# Changing a nanobody against a DinB family protein

The target was a DinB family protein from Chloroflexota, or possibly one domain of it. The binding site lay across several helices and neighbouring loops, with a mix of polar and hydrophobic side chains. Every structure and every conclusion about binding here came from computation, not measurement.

Target sequence: MNSIVQQQFGVLKQTMVLRDQLMDVLTAQDLAYKLPGNMTLGELCREMGEVEQSYIDSFKTFRQDWSYRYPEPGIASDLGKLKVWFQSLDAALLNVLEALSEDDIQHKTIDRGFQPSLTTQLHIYREGLLIFYGKASIYIKALEKPLPGDWPNWIA

Starting nanobody: QVQLVESGGGLAKPGGSLRLSCVATGTSLGLKVAGWYRQAPGKDRELVAEIYRLDTTYYADSVKGRFTISRDDAKNAVYLQMSDLKSEDTAVYYCNIYIYNLDKPFGDYDEYWGQGTRVTVSS

Modelled complex:
Amino acid sequence: MNSIVQQQFGVLKQTMVLRDQLMDVLTAQDLAYKLPGNMTLGELCREMGEVEQSYIDSFKTFRQDWSYRYPEPGIASDLGKLKVWFQSLDAALLNVLEALSEDDIQHKTIDRGFQPSLTTQLHIYREGLLIFYGKASIYIKALEKPLPGDWPNWIA
Amino acid sequence: QVQLVESGGGLAKPGGSLRLSCVATGTSLGLKVAGWYRQAPGKDRELVAEIYRLDTTYYADSVKGRFTISRDDAKNAVYLQMSDLKSEDTAVYYCNIYIYNLDKPFGDYDEYWGQGTRVTVSS
Repeated sequence: MNSIVQQQFGVLKQTMVLRDQLMDVLTAQDLAYKLPGNMTLGELCREMGEVEQSYIDSFKTFRQDWSYRYPEPGIASDLGKLKVWFQSLDAALLNVLEALSEDDIQHKTIDRGFQPSLTTQLHIYREGLLIFYGKASIYIKALEKPLPGDWPNWIA
Repeated sequence: QVQLVESGGGLAKPGGSLRLSCVATGTSLGLKVAGWYRQAPGKDRELVAEIYRLDTTYYADSVKGRFTISRDDAKNAVYLQMSDLKSEDTAVYYCNIYIYNLDKPFGDYDEYWGQGTRVTVSS
């Protein structure tokens, strides 16, 4: 177990659990819900998965590439596919983090407009997750649903 | 005109202690991430420690349990308390910080480096 997984994955996993809780309370109909001037909740979820893939790739290539898009239509309206995809992404993220050498962790940076360390790159991904939850909470409140599980401890 | 001022380096004996300080001036924005790197003669610069918001930290294996990073957001300062110093800790230590830039897209920070402060541990 390398230093980034040993020291950083526990906090990241706590943050990732909030997405599992979201998936457990959504219905397929909820995914179609659209706030005026915004994407559907399902499209927001797809965007978050595409962001995660971009970060996964950055730990392999050491550059951030925002061009990845989920290749098949319909995932933004398919709760089952979203759940399976997120589980696959989370496993892939752990796998690429576990594959990092201590030398890479100590010396490499990600090329993304500035040069964050690998540990800072992971922290920035976690910030993106928290912002996604902030956005999703507005949809959930507009749907008049209670916030999922542990969300009130993190998001008002 | 953000500037980082490092201090606290110097000579120590093995088993001794030093406290490095890094103060950011020229910004009213808070520090996002702060850290310390070091570069020993003939080696590449390496990550030593980082501190994030909410006091989450990272330490290189070579220093974990001996060094402690901390921050004082009121002063825009970051510190590295170095204890149980070893000869292999001899290096120039560089402060590294990331600051929000409101003119950049989300997730893109400004990155700044100090000029370095020398730590020498000799038996």

Numbering runs sequentially along each chain, with no antibody scheme. The starting binder set CDR2 against the target's first helix and the helix carrying Thr119, while CDR3 reached the target's Arg112 to Ser117 loop and the helix after it. Each design was made from, and compared with, the best so far, called the parent sequence.

## Design 1: Tyr52Ser and Thr57Asn

At first pass, Tyr52Ser with Thr57Asn in CDR2 seemed to hurt predicted binding badly. Tyr52 had packed against target Gln8 and His123 and hydrogen-bonded to Thr119, whereas serine only grazed His123. Asn57 lost the backbone hydrogen bond to target Gln8. Serine was probably too short to replace the ring, though either change could have contributed. Both were dropped.

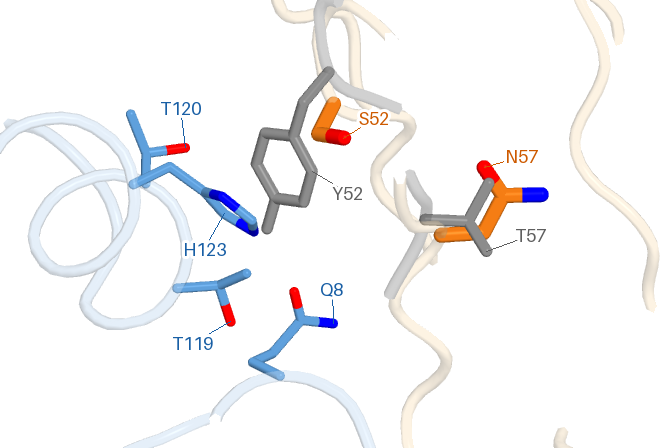
Tyr52Ser and Thr57Asn near target Gln8, Thr119 and His123, with old side chains gray, new ones orange and target residues blue. Here and below, any dashes link polar atoms that lie close in one sampled model; the discussion ignores those that don't recur across predictions.

## Design 2: Glu111Gln

Predicted affinity for the Glu111Gln variant went up. This CDR3 glutamate had only brushed target Phe114 and Gln115; glutamine packed against both and hydrogen-bonded to the Gln115 backbone. An amide can donate a hydrogen bond where a carboxylate cannot, which plausibly explained the gain. Binder Tyr98 also picked up a hydrogen bond to the target's Ser117 backbone. This became the parent sequence.

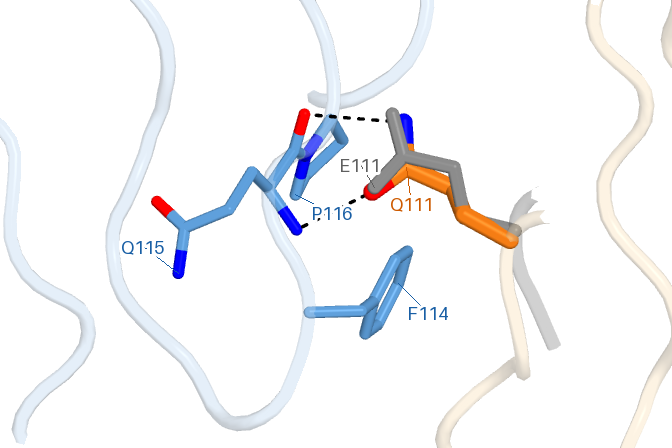
Glu111Gln beside target Phe114, Gln115 and Pro116.

## Design 3: Phe106Arg and Asp108Ser

Our calculations indicated that Phe106Arg with Asp108Ser in CDR3 was roughly neutral toward complex formation. In the current parent, Phe106 only skimmed target Trp66 and Arg112, and arginine did little there either. Ser108 gave up aspartate's salt bridge to target Arg112 and most of its packing on Phe114, suggesting that these were dispensable or compensated. The parent sequence stayed.

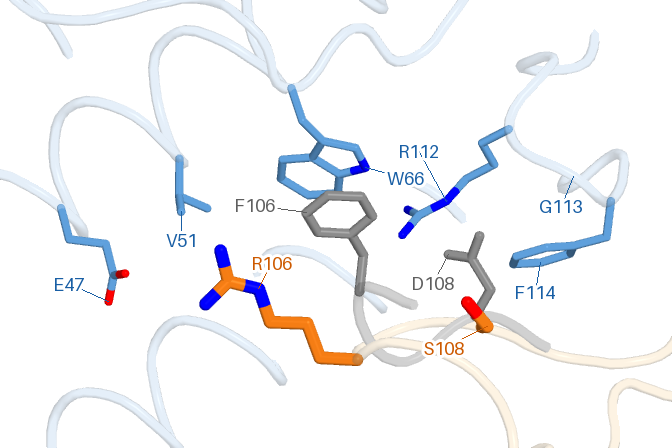
Phe106Arg and Asp108Ser near target Trp66, Arg112 and Phe114.

## Design 4: Tyr52Leu and Tyr59Ser

Tyr52Leu with Tyr59Ser weakened modelled binding. Leucine still packed against target His123 but could not make the hydrogen bond that Tyr52 had in this parent with target Gln8. Ser59 kept the backbone hydrogen bond to target Gln7, although binder Lys64 stopped packing there. Hydrophobic bulk alone may have been insufficient at 52, but the two changes were not separated. Neither was kept.

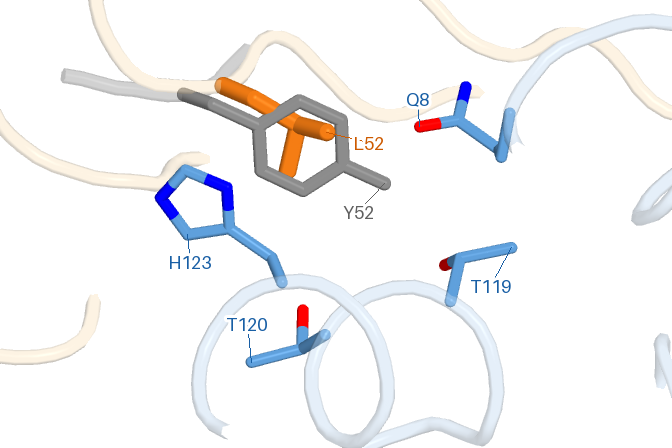
Tyr52Leu among target Gln8, Thr119, Thr120 and His123.

## Design 5: Tyr59Phe and Lys104Glu

With Tyr59Phe and Lys104Glu, the predicted interaction was undermined. Phe59 preserved the backbone hydrogen bond to target Gln7. In CDR3, Glu104 lost lysine's faint contact with target Gly113, and binder Asp108 lost its salt bridge to target Arg112. Since design 3 had tolerated losing that bridge, the contacts did not clearly explain the drop. Both changes were discarded.

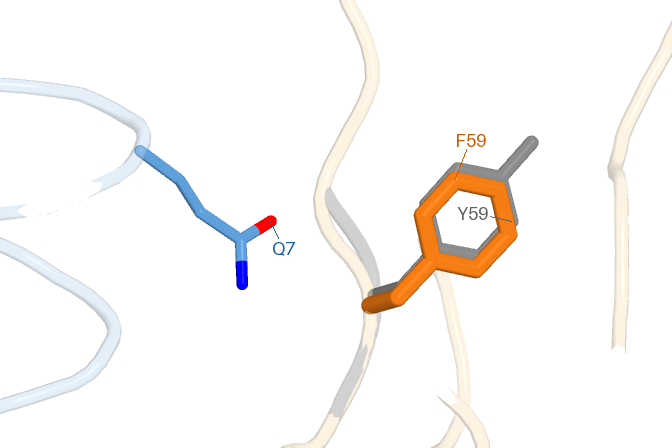
Tyr59Phe next to target Gln7.

## Design 6: Thr56Leu, Phe106Arg and Asp108Ser

Computed binding, given Thr56Leu, Phe106Arg and Asp108Ser, stayed about level. Thr56 in CDR2 had made no steady contact, while leucine packed against target Val11 and His123. Arg106 lay against target Trp66 and made a backbone hydrogen bond to Arg112, but approached the like-charged Arg69. Ser108 again lacked the salt bridge. The added leucine packing brought no clear gain, and the parent sequence stayed.

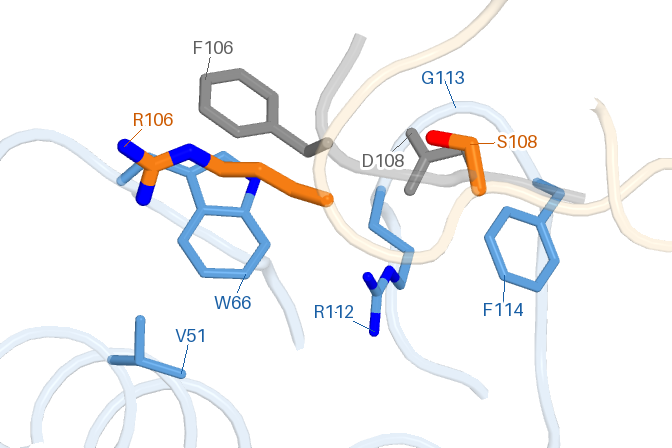
Phe106Arg and Asp108Ser with target Val51, Trp66, Arg112 and Phe114.

## Design 7: Phe106Tyr and Asp108Ser

On a quick look, Phe106Tyr with Asp108Ser seemed neutral for predicted binding. Tyr106 made no lasting contact where phenylalanine had made only faint ones, and Ser108 merely brushed target Phe114. An aromatic ring at 106 apparently contributed little, and losing the bridge to target Arg112 was again tolerated. Neither change was carried forward.

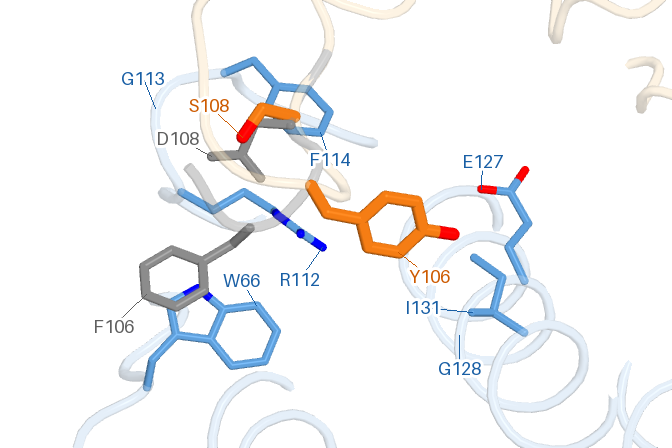
Phe106Tyr and Asp108Ser with target Trp66, Arg112, Phe114 and Glu127.

## Design 8: Tyr100Arg

Predicted affinity for the Tyr100Arg variant stayed about the same. This CDR3 tyrosine had no steady target contact, and arginine only just reached target Glu127. The charges were complementary, but no salt bridge formed, which probably explained the lack of benefit. Tyr100 was retained.

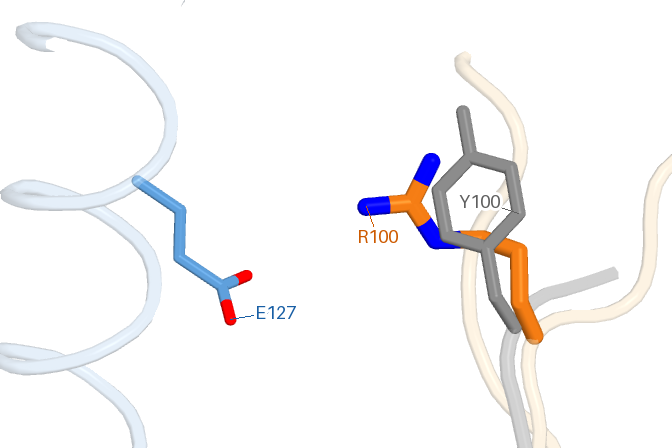
Tyr100Arg near target Glu127.

## Design 9: Tyr98Leu

The calculations showed Tyr98Leu in CDR3 to be roughly neutral toward complex formation. Tyrosine had packed against target Phe114, Pro116 and Thr120 and hydrogen-bonded to the Ser117 backbone. Leucine kept only the Phe114 contact, so hydrophobic cover of that ring may have been the useful part. Tyr98 remained in the parent sequence.

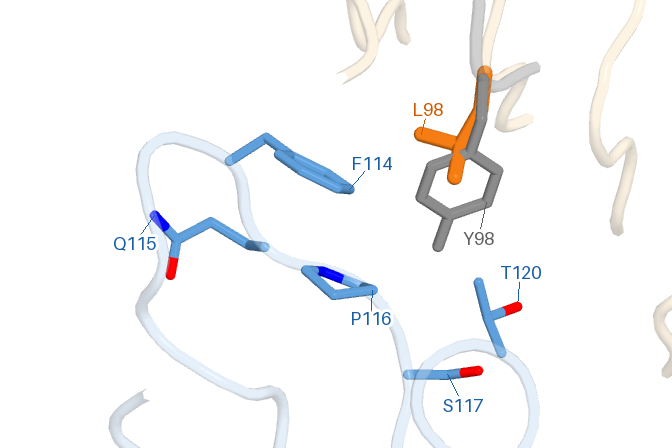
Tyr98Leu beside target Phe114, Pro116, Ser117 and Thr120.

## Design 10: Gly30Arg and Phe106Arg

Gly30Arg with Phe106Arg strengthened modelled binding. Position 30 in CDR1 made no steady contact before or after. Arg106 turned phenylalanine's glancing touch on target Trp66 into packing, despite the nearby target Arg69. Arginine sits well against aromatic rings, and unlike in designs 3 and 6, Asp108 was still present. An indirect effect of Arg30 could not be excluded, however. Both changes entered the parent sequence.

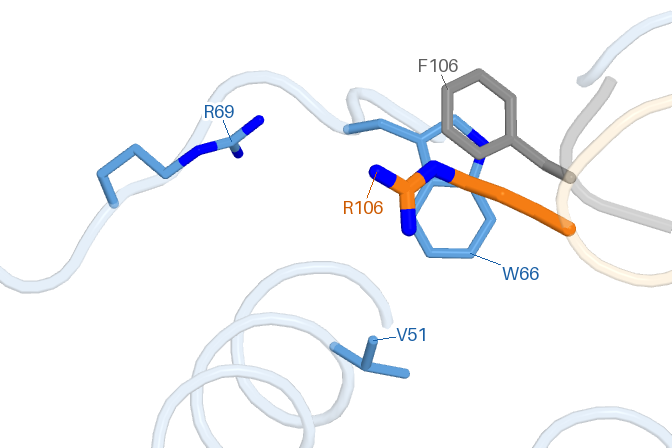
Phe106Arg near target Val51, Trp66 and Arg69.

## Design 11: Lys104His and Gln111Val

Lys104His and Gln111Val severely undermined the predicted interaction. His104 lost the light contact with target Gly113, and Val111 lost the hydrogen bond to the target's Gln115 backbone, which valine's side chain cannot make. Binder Tyr52 also lost its bond to target Gln8. The result fitted a need for an amide at 111, although His104 could have shared the blame. Both were dropped.

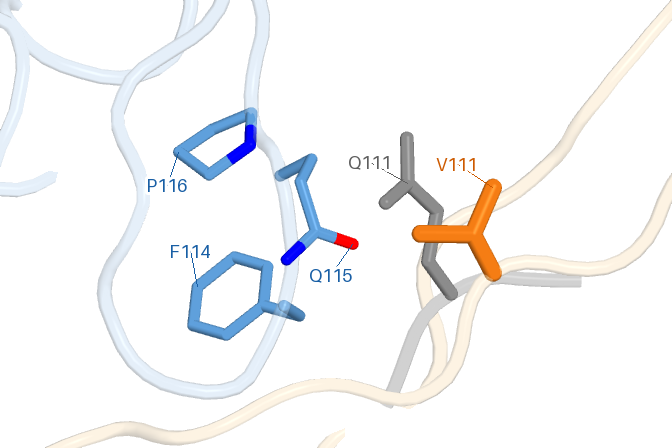
Gln111Val beside target Phe114, Gln115 and Pro116.

## Design 12: Tyr58Thr, Arg106Phe and Gln111His

Computed binding, given Tyr58Thr, Arg106Phe and Gln111His, dropped sharply. In the parent, Tyr58 of CDR2 had hydrogen-bonded to target Ser3 and packed against Ser3, Gln7 and Thr119. Binder Arg106 had rested on target Trp66, and Gln111 had bonded to target Gln115. The variant could not be placed reliably, so its contacts and the cause remained unknown. The parent sequence stayed.

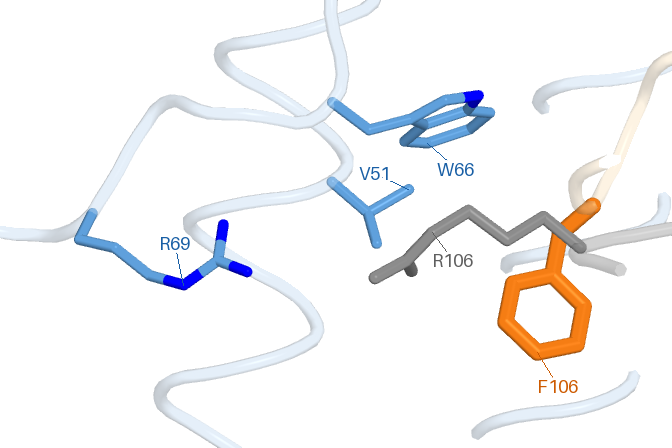
Arg106Phe near target Trp66 and Arg69, with the variant laid onto the earlier design's pose.

## Design 13: Arg53Pro, Thr56Leu and Gly107Leu

At first pass, Arg53Pro, Thr56Leu and Gly107Leu seemed to help predicted binding. In CDR2, Pro53 traded a salt bridge to target Glu127 for packing on His123, and the previously idle position 56 reached target Val11. In CDR3, Gly107 had only grazed target Ile124, while leucine packed against Ile124, Glu127 and Ile131. Covering these largely hydrophobic helix surfaces probably helped, though no single change could be credited. All three joined the parent sequence.

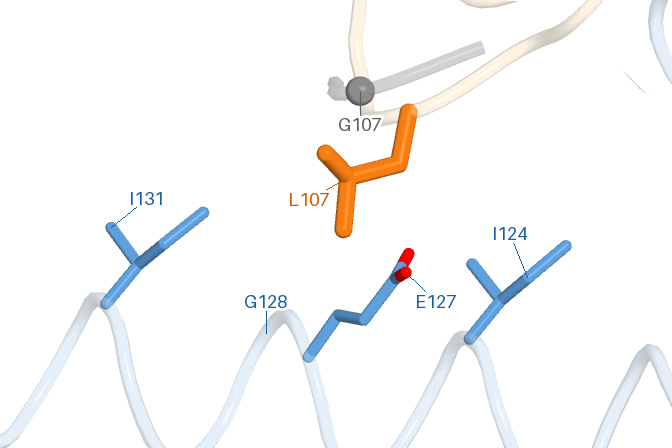
Gly107Leu against target Ile124, Glu127, Gly128 and Ile131.

## Design 14: Tyr52Ala, Asp108Gly and Tyr109Phe

Predicted affinity for the Tyr52Ala, Asp108Gly and Tyr109Phe variant went down steeply. Ala52 still touched target His123 but lacked this parent's hydrogen bond to Thr119. Gly108 lost the salt bridge to target Arg112. Phe109 in CDR3 kept its packing on target Phe114 and Ile124 but had no hydroxyl for Glu127. Binder Leu107 also lost contact with target Glu127 and Ile131. The losses may have compounded, and nothing was kept.

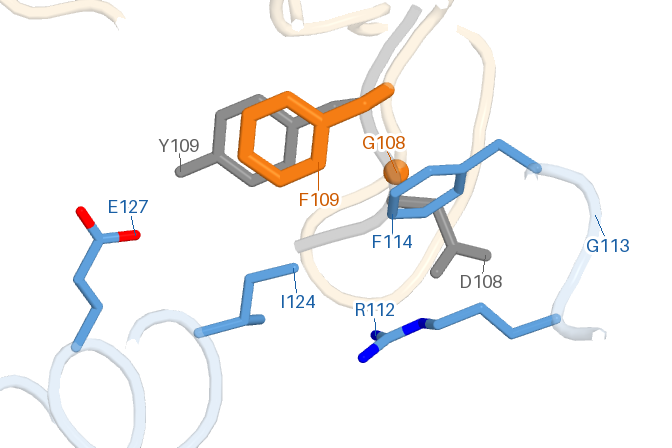
Tyr109Phe and Asp108Gly among target Arg112, Phe114, Ile124 and Glu127.

## Design 15: Pro53Lys and Tyr109His

Our calculations indicated that Pro53Lys with Tyr109His strongly disfavored complex formation. Lys53 restored a salt bridge to target Glu127 at the expense of packing on His123. His109 stayed on target Phe114 and bonded to the Gly113 backbone, but lost Ile124 and the hydrogen bond to Glu127. Histidine may have been too short and polar to link the target's loop and helix. Both changes were discarded.

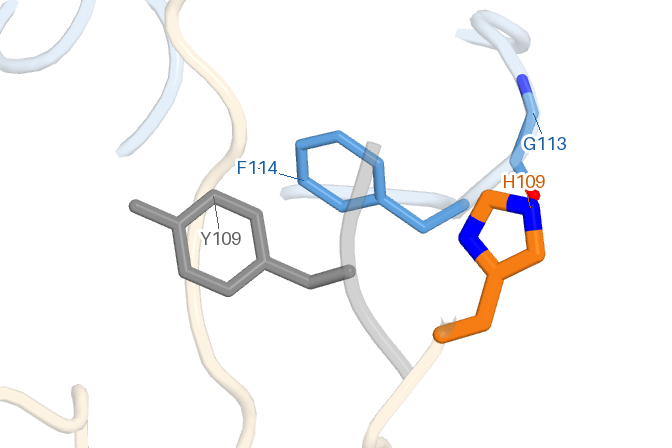
Tyr109His near target Gly113 and Phe114, with the old binder laid onto the new pose.

## Design 16: Pro53Ile and Arg106Gly

Pro53Ile with Arg106Gly weakened modelled binding. Ile53 lost proline's contact with target His123, so being hydrophobic was apparently not enough there. Gly106 lost the packing on target Trp66 and the backbone hydrogen bond to Arg112. Binder Lys104 and Asp108 also lost polar contacts with that target loop, perhaps because glycine loosened CDR3. The parent sequence stayed.

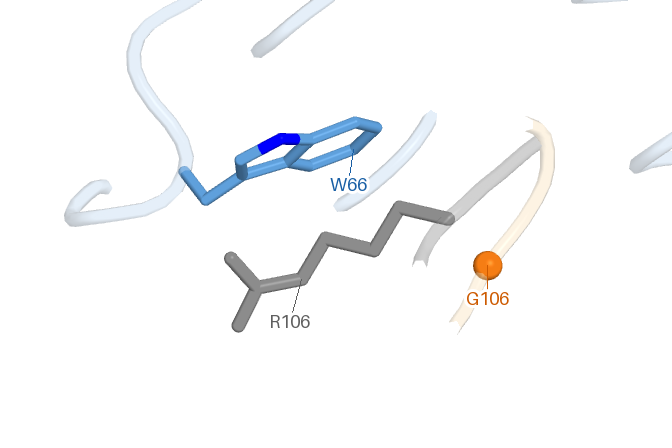
Arg106Gly beside target Trp66.

## Design 17: Tyr52Asn and Leu107His

With Tyr52Asn and Leu107His, the predicted interaction was badly undermined and the binder shifted on the target. Asn52 bonded to target Thr120 in place of tyrosine's contacts with Thr119 and His123. His107 kept target Ile131 and bonded to Lys135 but left Ile124 and Glu127. Framework Glu46 and Leu47 lost contacts at target Gln106 and His107. The new polar bonds apparently could not make up for the lost fit, and neither change was kept.

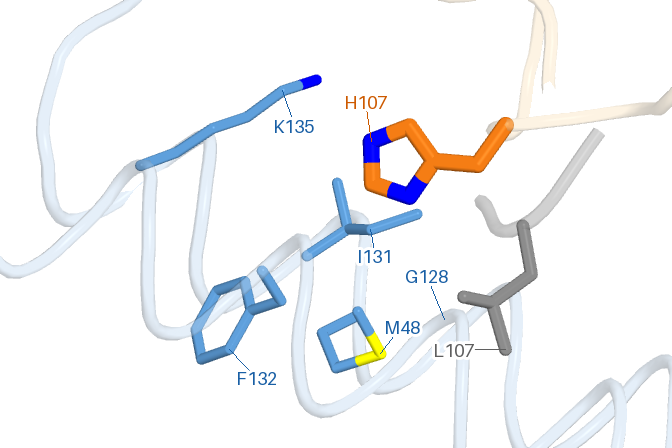
Leu107His near target Ile131, Phe132 and Lys135, with the old binder laid onto the new pose.

## The resulting binder

Design 13 was the best overall, carrying Gly30Arg, Arg53Pro, Thr56Leu, Phe106Arg, Gly107Leu and Glu111Gln. Its interface was modelled with confidence, and its predicted binding was far better than that of the starting nanobody.

Final sequence: QVQLVESGGGLAKPGGSLRLSCVATGTSLRLKVAGWYRQAPGKDRELVAEIYPLDLTYYADSVKGRFTISRDDAKNAVYLQMSDLKSEDTAVYYCNIYIYNLDKPRLDYDQYWGQGTRVTVSS

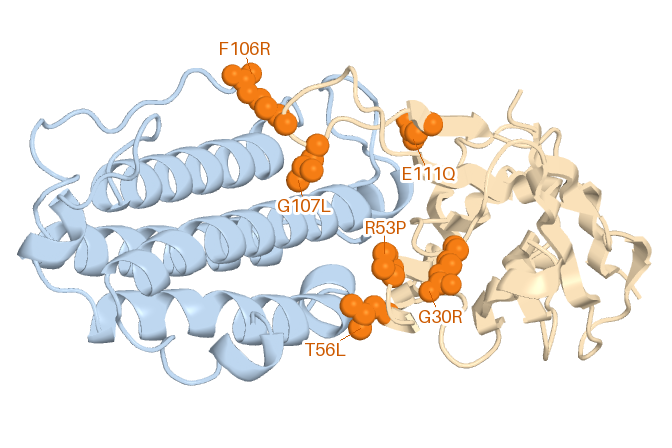
The final complex, with the target pale blue, the binder pale orange and side chains that differ from the start as orange spheres.

## What this target wants from a binder

The predictions favored tyrosines that both packed and hydrogen-bonded: binder Tyr52 at target Thr119 and His123, Tyr58 at Ser3 and Gln7, and Tyr109 at Phe114, Ile124 and Glu127. Every design replacing one fared worse, though always alongside other changes. Binder Glu50 against target Ser117, Thr119 and Thr120, and the Leu47 backbone against target Gln106, also formed part of the interface but were never varied.

The only isolated gain came from a neutral amide at binder 111, facing the target's Gln115 backbone. In combination, the models also favored proline at 53 against target His123, leucine at 56 against Val11, leucine at 107 against Ile124 and Ile131, and arginine at 106 against Trp66. Binder positions 98, 100 and 108 looked more forgiving, accepting leucine, arginine and serine respectively.

The predictions argued against shrinking the tyrosines at 52, 58 and 109, replacing Gln111, or putting glycine at 106 or histidine at 107. Salt bridges were a poor guide: designs that gave one up could hold level or improve, while one that restored a bridge to target Glu127 fell sharply in predicted binding.